The target is a glyoxalase/bleomycin resistance protein/dioxygenase from Acidobacteriaceae.

Target sequence: MQLPFVHVELNTKDLEKTKAFYGELCGWEFNDATTEMGPYTTFLQGTLPSGGITTILDAPSPWLPYIGVEDIQAATDKAASLGANVFLRGHEVANVGWLSLLFDPNGTMVGLFQPVKM

Starting minibinder: SFSELYLVIVLLYAEDGDDDDDDDFYYARALKMARSLAKEIAKEGSFDDFNEEKASPEGRRMYARMMRLLNQ

Modelled complex:
């Protein structure tokens, strides 16, 4: 079974420059919101993957992709058996789902995400 | 929503000493909430699987930053 990417995240030092670049390159439209944590900008809402951009950190981040899974604990166990180093295991986000963060065997960070059932 | 994914980014990339910026209320608030979340996750045992000895330099820096958040 092939598992999809479901979400991507990025932190940027310059939101407007980032929006201009990806808007021109990819045609993305952005929705700027303010959360309790500060500005949060979304794109590709209603598609897979969706995306989010933060500005809270004073440094650019890599893209952080999340792979959709059916069972967060089983998928995290399987990732570990394949050589992943699990940073965060199966943390529940109320009414959204469960996530794990891990480094693959080559040190690249990736997320796993199990959504709540619809 | 993905709002807690935003906090995960804060936890992973927060710089030491950033809390002395008195004029950035959103950053200070975000960092305080990230500390609270990190403590909750630590109580769950959800950080317990991490092998610091196998980690890349970036993985070690992220883990060290998270541990500093837990100790504040």
């Amino acid at each position: 079974m092939q598992l999809p990417f479901v979400h991507v995240e990025l932190n940027t030092k310059d939101l407007e420059k980032t929006k201009a670049f990806y808007g021109e390159l990819c045609g993305w439209e952005f929705n700027d919101a303010t959360t309790e944590m500060g500005p949060y900008t979304t794109f590709l809402q209603g598609t897979l993957p969706s995306g989010g951009i933060t500005t809270i950190l004073d440094a650019p981040s890599p893209w952080l992709p999340y792979i959709g899974v059916e069972d967060i604990q089983a998928a995290t166990d399987k990732a570990a058996s394949l050589g992943a180093n699990v940073f965060l295991r199966g943390h529940e986000v109320a009414n959204v789902g469960w996530l794990s963060l891990l480094f693959d065997p080559n040190g690249t960070m990736v997320g796993l995400f199990q959504p709540v059932k619809m | 929503s993905f709002s807690e994914l935003y906090l995960v980014i804060v936890l992973l990339y927060a710089e030491d000493g950033d809390d002395d910026d008195d004029d950035d209320f959103y950053y200070a608030r975000a960092l305080k909430m990230a500390r609270s979340l990190a403590k909750e996750i630590a109580k769950e045992g959800s950080f317990d699987d991490f092998n610091e000895e196998k980690a890349s330099p970036e993985g070690r820096r992220m883990y060290a930053r998270m541990m500093r958040l837990l100790n504040q």

All structures and binding outcomes here are computational predictions, and none has been measured.

Trial 1 makes two changes to the starting design, A30Y and F50I, and the result is expected to be a much weaker binder. Originally, binder Ala30 in helix 3 rests on target Ile56. Binder Phe50, in a loop, lies against target Asn85, Val86, Phe87 and Phe103 and forms a backbone hydrogen bond with Val86. The variant cannot be placed reliably on the target. Crowding by tyrosine or loss of the phenylalanine ring could be responsible, and the starting design remains the template.

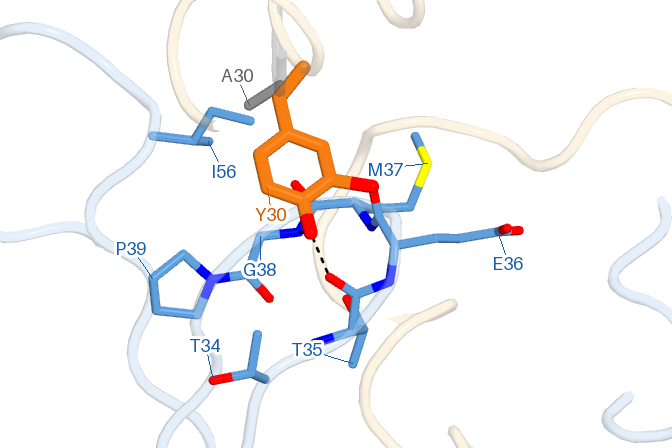
A30Y beside target residues Thr34 to Pro39 and Ile56, with the old side chain in gray, the new one in orange and the target's residues in blue. Throughout, dashed lines are the polar contacts of just the one model drawn; some don't hold up in repeat predictions, and the text doesn't count them.

Trial 2 tries Y6L, which is expected to give a stronger binder. In helix 1, binder Tyr6 touches target Met37, Tyr40, Thr54 and Ile56 and hydrogen bonds to the Met37 backbone. Leucine gives up that bond and Ile56 but keeps the other neighbors. Meanwhile, binder Phe2 reaches target Val96, and binder Tyr26 and Arg29 gain contacts with target Met37 and Glu36. A smaller nonpolar side chain may let the surrounding residues settle more closely. This design becomes the template.

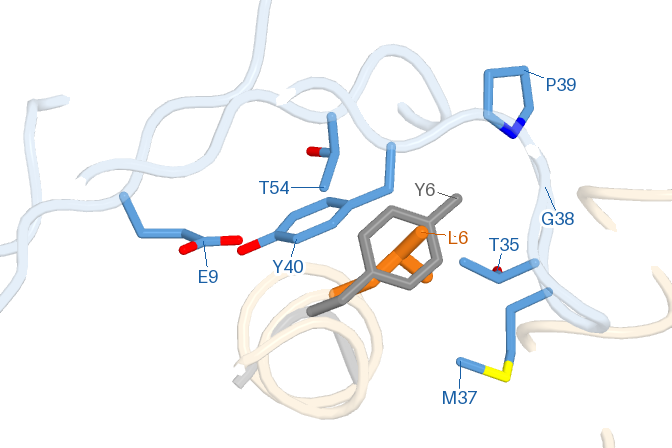
Y6L among target residues including Met37, Tyr40 and Thr54.

In trial 3, S1I yields an expected weaker binder. The binder's first residue only grazes target Val96, whether it is serine or isoleucine, so the added hydrophobic bulk finds little to cover. Binder Tyr13 also loses target Ser61, and binder Glu40 loses target His91. The template is unchanged.

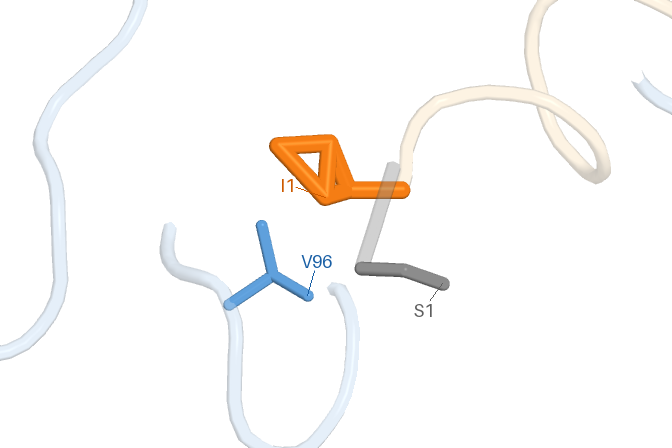
S1I near target Val96.

Trial 4 combines V8I and A55K, and a much weaker binder is expected. Binder Val8 in helix 1 lightly touches target Leu64, Tyr66, Leu99 and Leu101, while binder Ala55, in a loop, just brushes target Asn85. The prediction finds no dependable placement for the variant, so neither change can be singled out. Both are dropped.

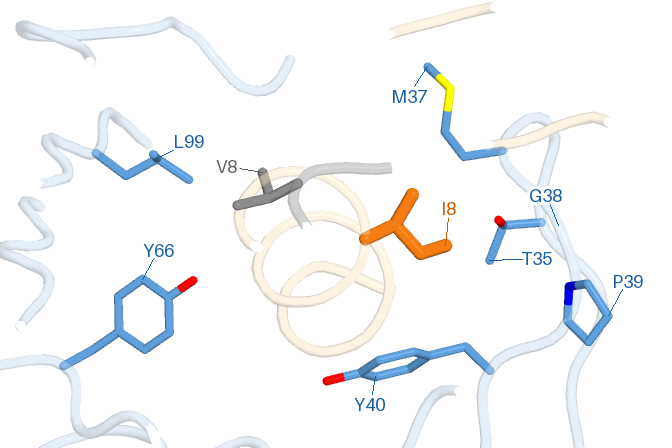
V8I with target residues including Met37, Tyr40, Tyr66 and Leu99.

With I41F and Y63W, trial 5 is expected to produce a stronger binder. Both positions keep their partners: binder residue 41 in helix 3 sits on target Leu88 and His91, and binder residue 63 in helix 4 sits on target Phe87. Larger aromatic surfaces plausibly cover these residues better, even though binder Phe47 loses its contacts with Phe87 and Leu88. The credit cannot be divided, and both changes enter the template.

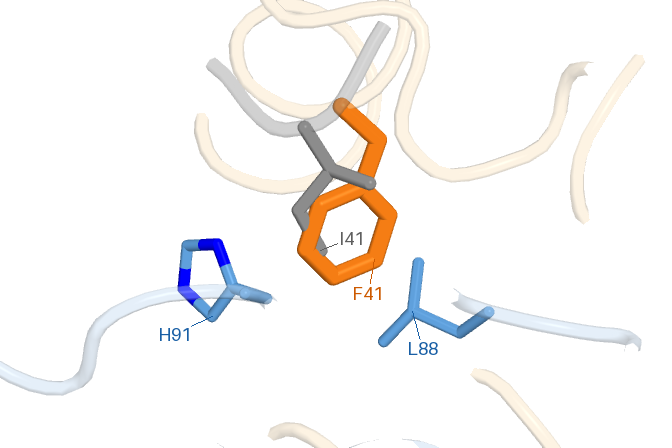
I41F against target Leu88 and His91.

Trial 6 introduces S46R and D49I, for an expected much weaker binder. In the template, both binder loop residues engage target Arg89: Ser46 through a backbone hydrogen bond, and Asp49 through a salt bridge. The variant has no trustworthy bound arrangement. Removing a negative charge and adding a positive one beside an arginine is a likely cause. Neither change is kept.

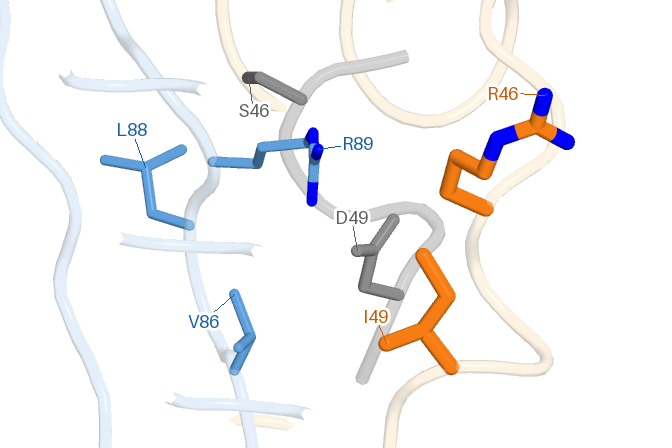
D49I and S46R near target Val86, Leu88 and Arg89.

Trial 7 tests A30I alone, and it is expected to be a weaker binder. Isoleucine touches target Ile56 just as alanine does, but binder Leu5, Leu12 and Tyr27 lose target His7, Leu101 and Leu57, respectively, and the contacts gained elsewhere do not appear to compensate. The branched side chain may disturb how helix 3 sits against the target. The template keeps Ala30.

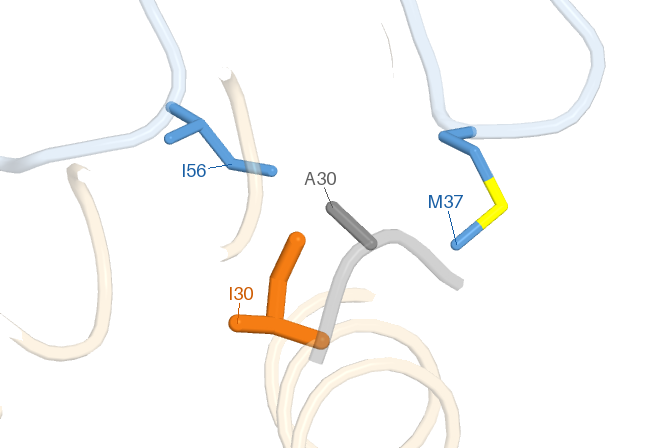
A30I beside target Met37 and Ile56.

The pair L6K and A30L in trial 8 is also expected to make a weaker binder. Binder Lys6 forms hydrogen bonds to the backbone of target Met37 and Pro39, but Ile56 is no longer touched by binder position 6, 27 or 30. Leu30 leans on target Met37 instead. The new bonds may not repay the lost packing and the cost of placing a charge among nonpolar residues. The template stays as it is.

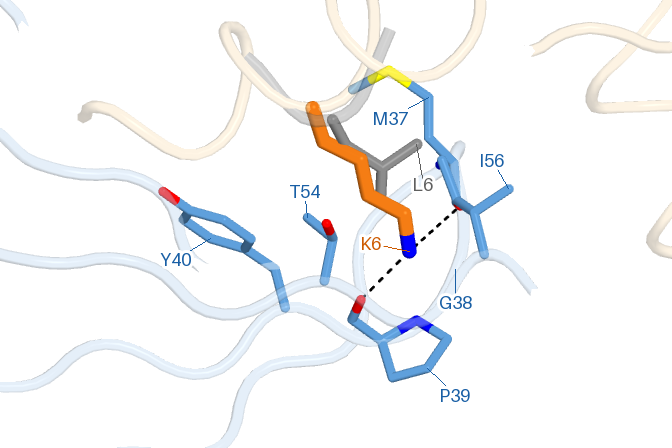
L6K among target residues including Met37, Pro39, Thr54 and Ile56.

Trial 9 makes A14P and R29Q, and the expectation is a weaker binder. Binder Arg29 in helix 3 holds target Glu36 through a salt bridge, a hydrogen bond to its backbone and side-chain packing. Neutral glutamine maintains none of these. Binder Pro14 loses the faint loop contact that alanine has with target Leu57, and the whole binder shifts. The missing charge pair is a reasonable explanation, although proline could also distort the loop. Both changes are discarded.

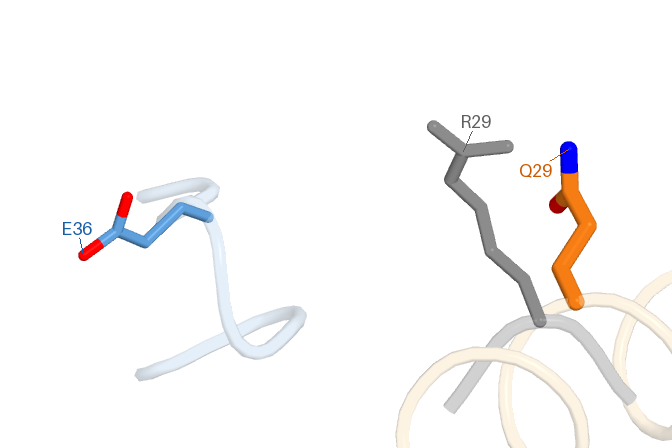
R29Q near target Glu36.

Trial 10 brings together D49E and G59A, giving what is expected to be a stronger binder. Binder Glu49 preserves the salt bridge to target Arg89 and the contact with target Val86. In helix 4, binder Ala59 sits against target Phe103, which glycine hardly reaches. The methyl group may fill a small gap and steady the helix, or the longer acid may suit the salt bridge. The pair is carried into the template.

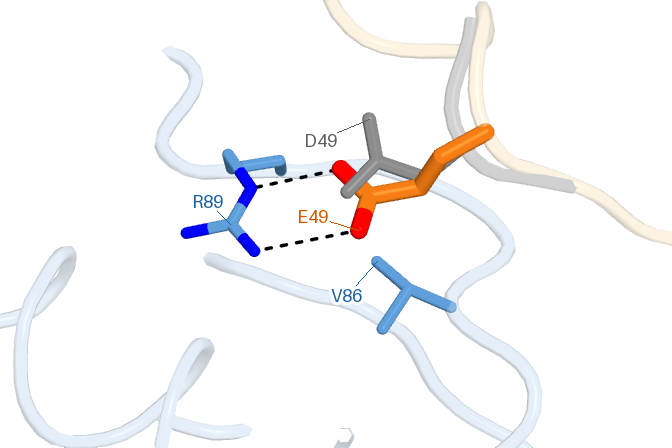
D49E beside target Val86 and Arg89.

In trial 11, the single change Y26D is expected to give a much weaker binder. Binder Tyr26 in helix 3 spreads over target Thr34, Met37, Gly38 and Pro39, whereas aspartate makes no lasting contact. Neighboring binder Tyr27 also lets go of target Ile56 and Leu57. A short, charged side chain apparently cannot replace a broad ring on this stretch of the target. Tyr26 stays.

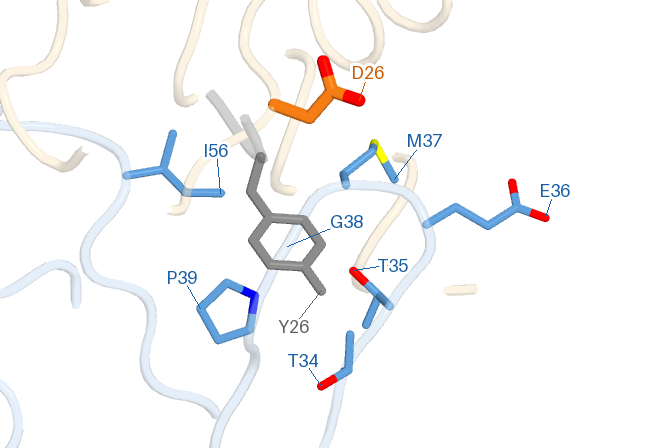
Y26D with target residues Thr34 to Pro39 and Ile56.

Trial 12 pairs V8L with Y26D, and again a much weaker binder is expected. Asp26 stays out of contact, and binder Leu8 loses valine's hold on target Leu101. Along helix 1, binder Phe2 and Leu5 leave target His7 while other contacts form. Since Y26D is so costly alone, the outcome says little about leucine at position 8. Neither change is adopted.

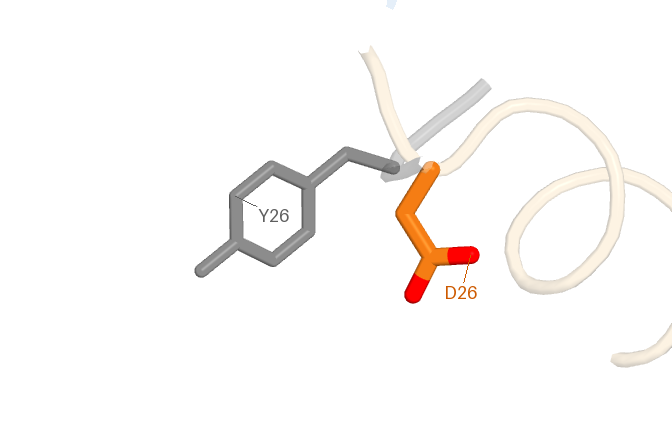
Y26D, with the old binder overlaid on the new pose and no target residue near enough to draw.

Y26D and E49D, in trial 13, are expected to make a much weaker binder. Binder Asp49 still forms the salt bridge with target Arg89, but position 26 loses its packing and the binder moves on the target. The loss of tyrosine is probably enough to account for the result, and the template is retained.

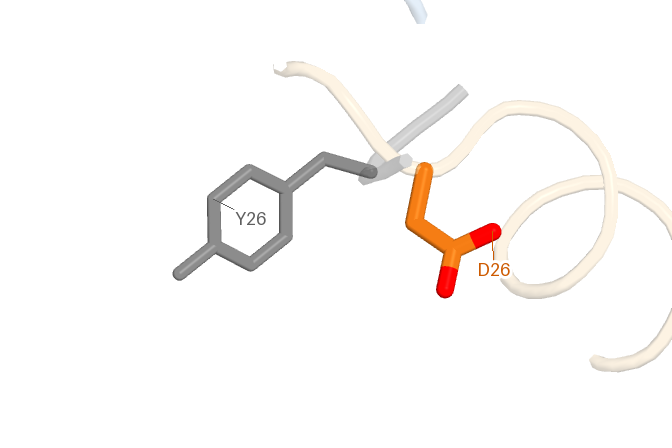
Y26D in an overlay of the old binder on the new pose, with no target residue within drawing range.

Trial 14 joins L6P to Y26D, and the design is expected to be a much weaker binder. Binder Pro6 keeps target Met37 but trades Thr54 for Val93 as the binder shifts, and Asp26 again has no steady partner. Proline lacks the backbone NH that a helix uses for hydrogen bonding, so it may distort helix 1, but its effect cannot be separated from that of Y26D. Both are set aside.

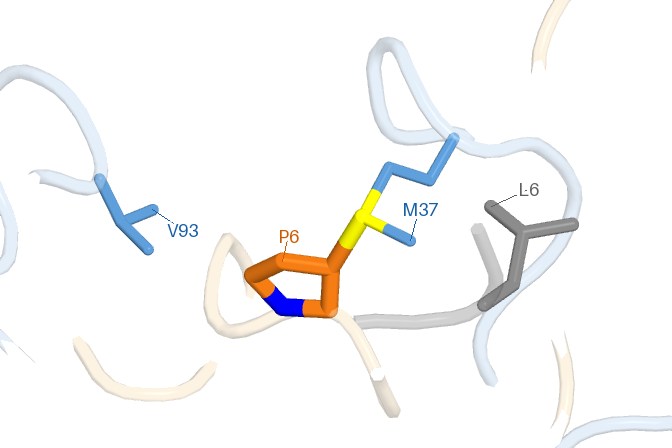
L6P near target Met37 and Val93, with the old binder overlaid on the new pose.

For trial 15, the changes are E4D and S46L, and the expected result is a weaker binder. Binder Asp4 touches target Val93 as glutamate does. Binder Leu46 keeps the backbone bond to target Arg89 and adds packing on Leu88 and His91, but binder Glu40 and Glu44 lose their interactions with His91. Leucine may be displacing useful partners, a reminder that a new contact need not be a net gain. The template is unchanged.

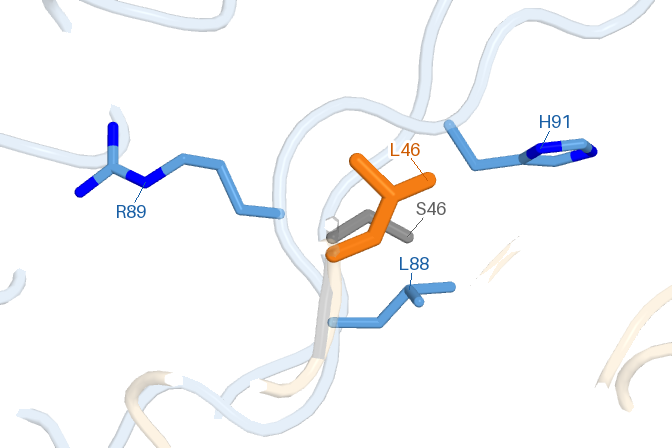
S46L beside target Leu88, Arg89 and His91.

Trial 16 applies R29Y and L37H, both in helix 3, and a much weaker binder is the expected outcome. Binder Tyr29 keeps none of arginine's interactions with target Glu36, and binder His37 loses leucine's packing on target His91. The helix thus gives up holds on separate parts of the target, and either loss could matter. Arg29 and Leu37 remain in the template.

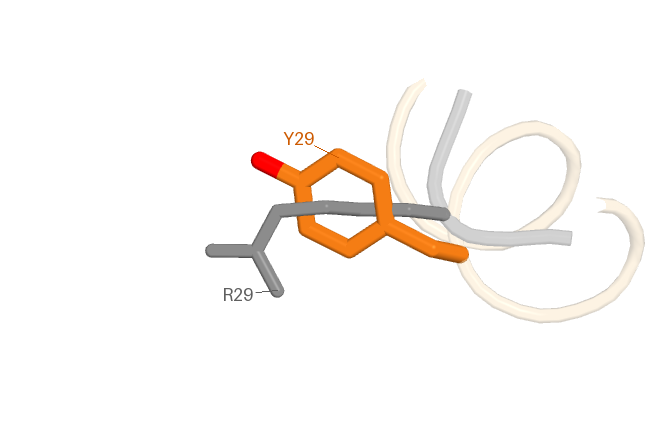
R29Y, with the old binder laid over the new pose and no target residue close enough to show.

Trial 17, with E49G and W63F, is expected to be a much weaker binder. Glycine at binder position 49 removes the salt bridge to target Arg89 and only skims target Asn85 and Val86. Binder Phe63 still meets target Phe87, but with a smaller ring, and binder Met62 loses target Met109. The lost salt bridge, a looser loop and reduced aromatic coverage could all contribute. Neither change is kept.

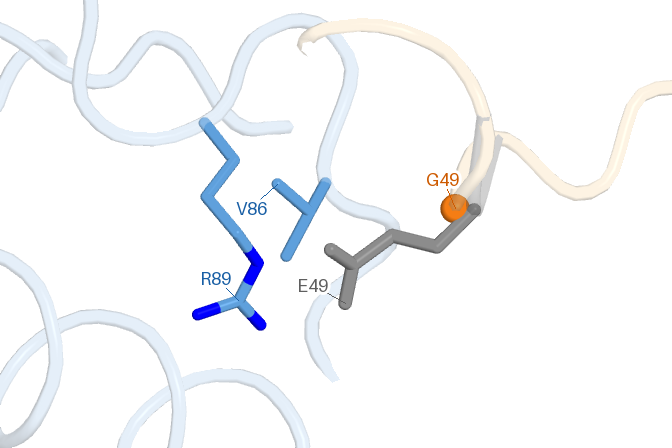
E49G near target Val86 and Arg89.

In trial 18, D24V leads to an expected much weaker binder. Binder Asp24, in the loop before helix 3, has only a marginal contact with target Ile56, and valine has no steady one. Farther away, binder Phe50 loses its backbone bond to target Val86. The local contacts do not explain so large an effect, though aspartate may help shape the start of the helix. The template keeps Asp24.

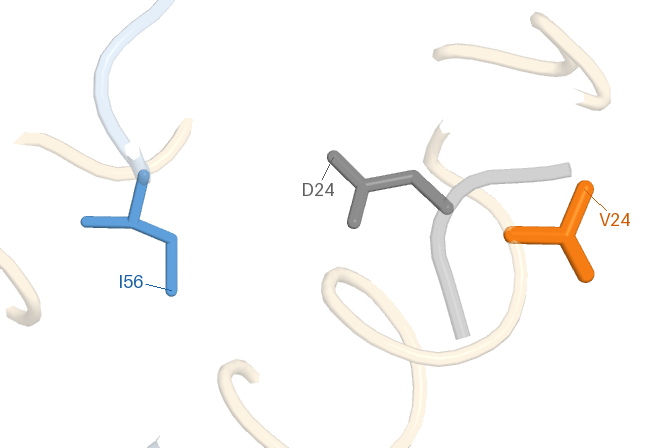
D24V near target Ile56.

Trial 19 makes E40V, which is expected to be a weaker binder. Binder Glu40 in helix 3 lies against target His91, which the shorter valine scarcely reaches, and binder Met33 loses target Glu36. Reduced reach and valine's poorer fit in helices are both plausible causes. The change is not adopted.

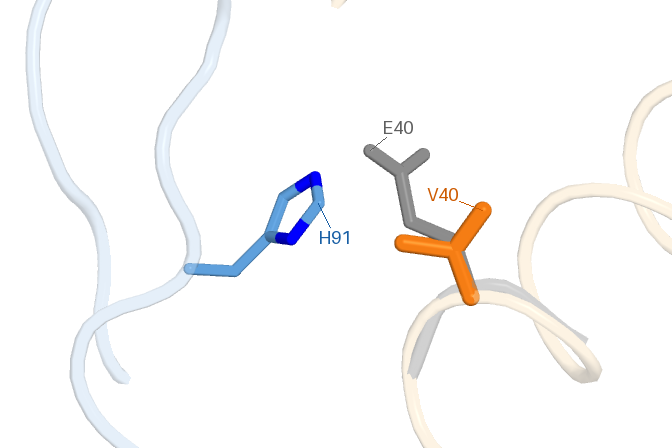
E40V beside target His91.

The best design overall is the template from trial 10, which carries Y6L, I41F, D49E, G59A and Y63W. It is expected to be a much stronger binder than the starting design, and its interface is predicted with confidence.

Final sequence: SFSELLLVIVLLYAEDGDDDDDDDFYYARALKMARSLAKEFAKEGSFDEFNEEKASPEARRMWARMMRLLNQ

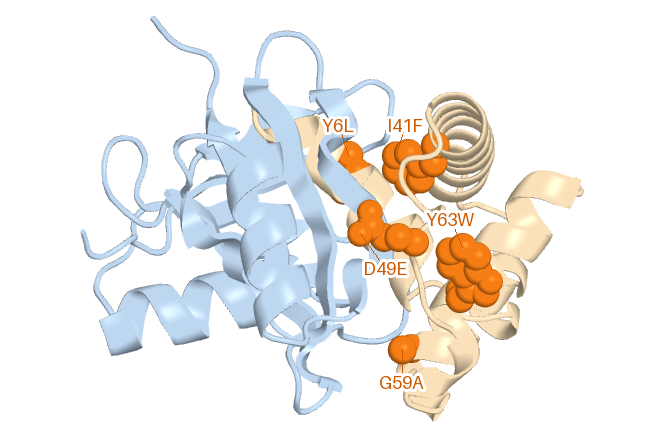
The whole final complex, with the target in pale blue, the binder in pale orange and the side chains that differ from the start as orange spheres.

The predictions favor a binder that covers the target's nonpolar surfaces with side chains of the right size. In helix 1, binder Phe2, Leu5, Val8 and Leu12 lie across target His7, Tyr66, Phe87, Leu101 and Met109, and leucine is preferred to tyrosine at position 6, against target Met37 and Thr54. In helix 3, the clearest preferences are the ring of binder Tyr26 over target Thr34 and Met37 to Pro39, and a small Ala30 against target Ile56. Binder Leu37, Glu40, Phe41 and Glu44 surround target His91, while binder Phe50, Ala59, Met62, Trp63 and Met66 cover target Phe87 and Phe103.

The favored designs also pair opposite charges, binder Arg29 with target Glu36 and an acid at binder position 49 with target Arg89, although neither pairing is tested in isolation. Backbone hydrogen bonds from binder Ser46 and Phe50 hold the target strand at Arg89 and Val86. The predictions argue against aspartate at binder position 26, bulk at position 30, isoleucine at position 1, and valine in place of Asp24 or Glu40. More tentatively, they discourage lysine or proline at position 6, larger residues at position 46 and the loss of either salt bridge.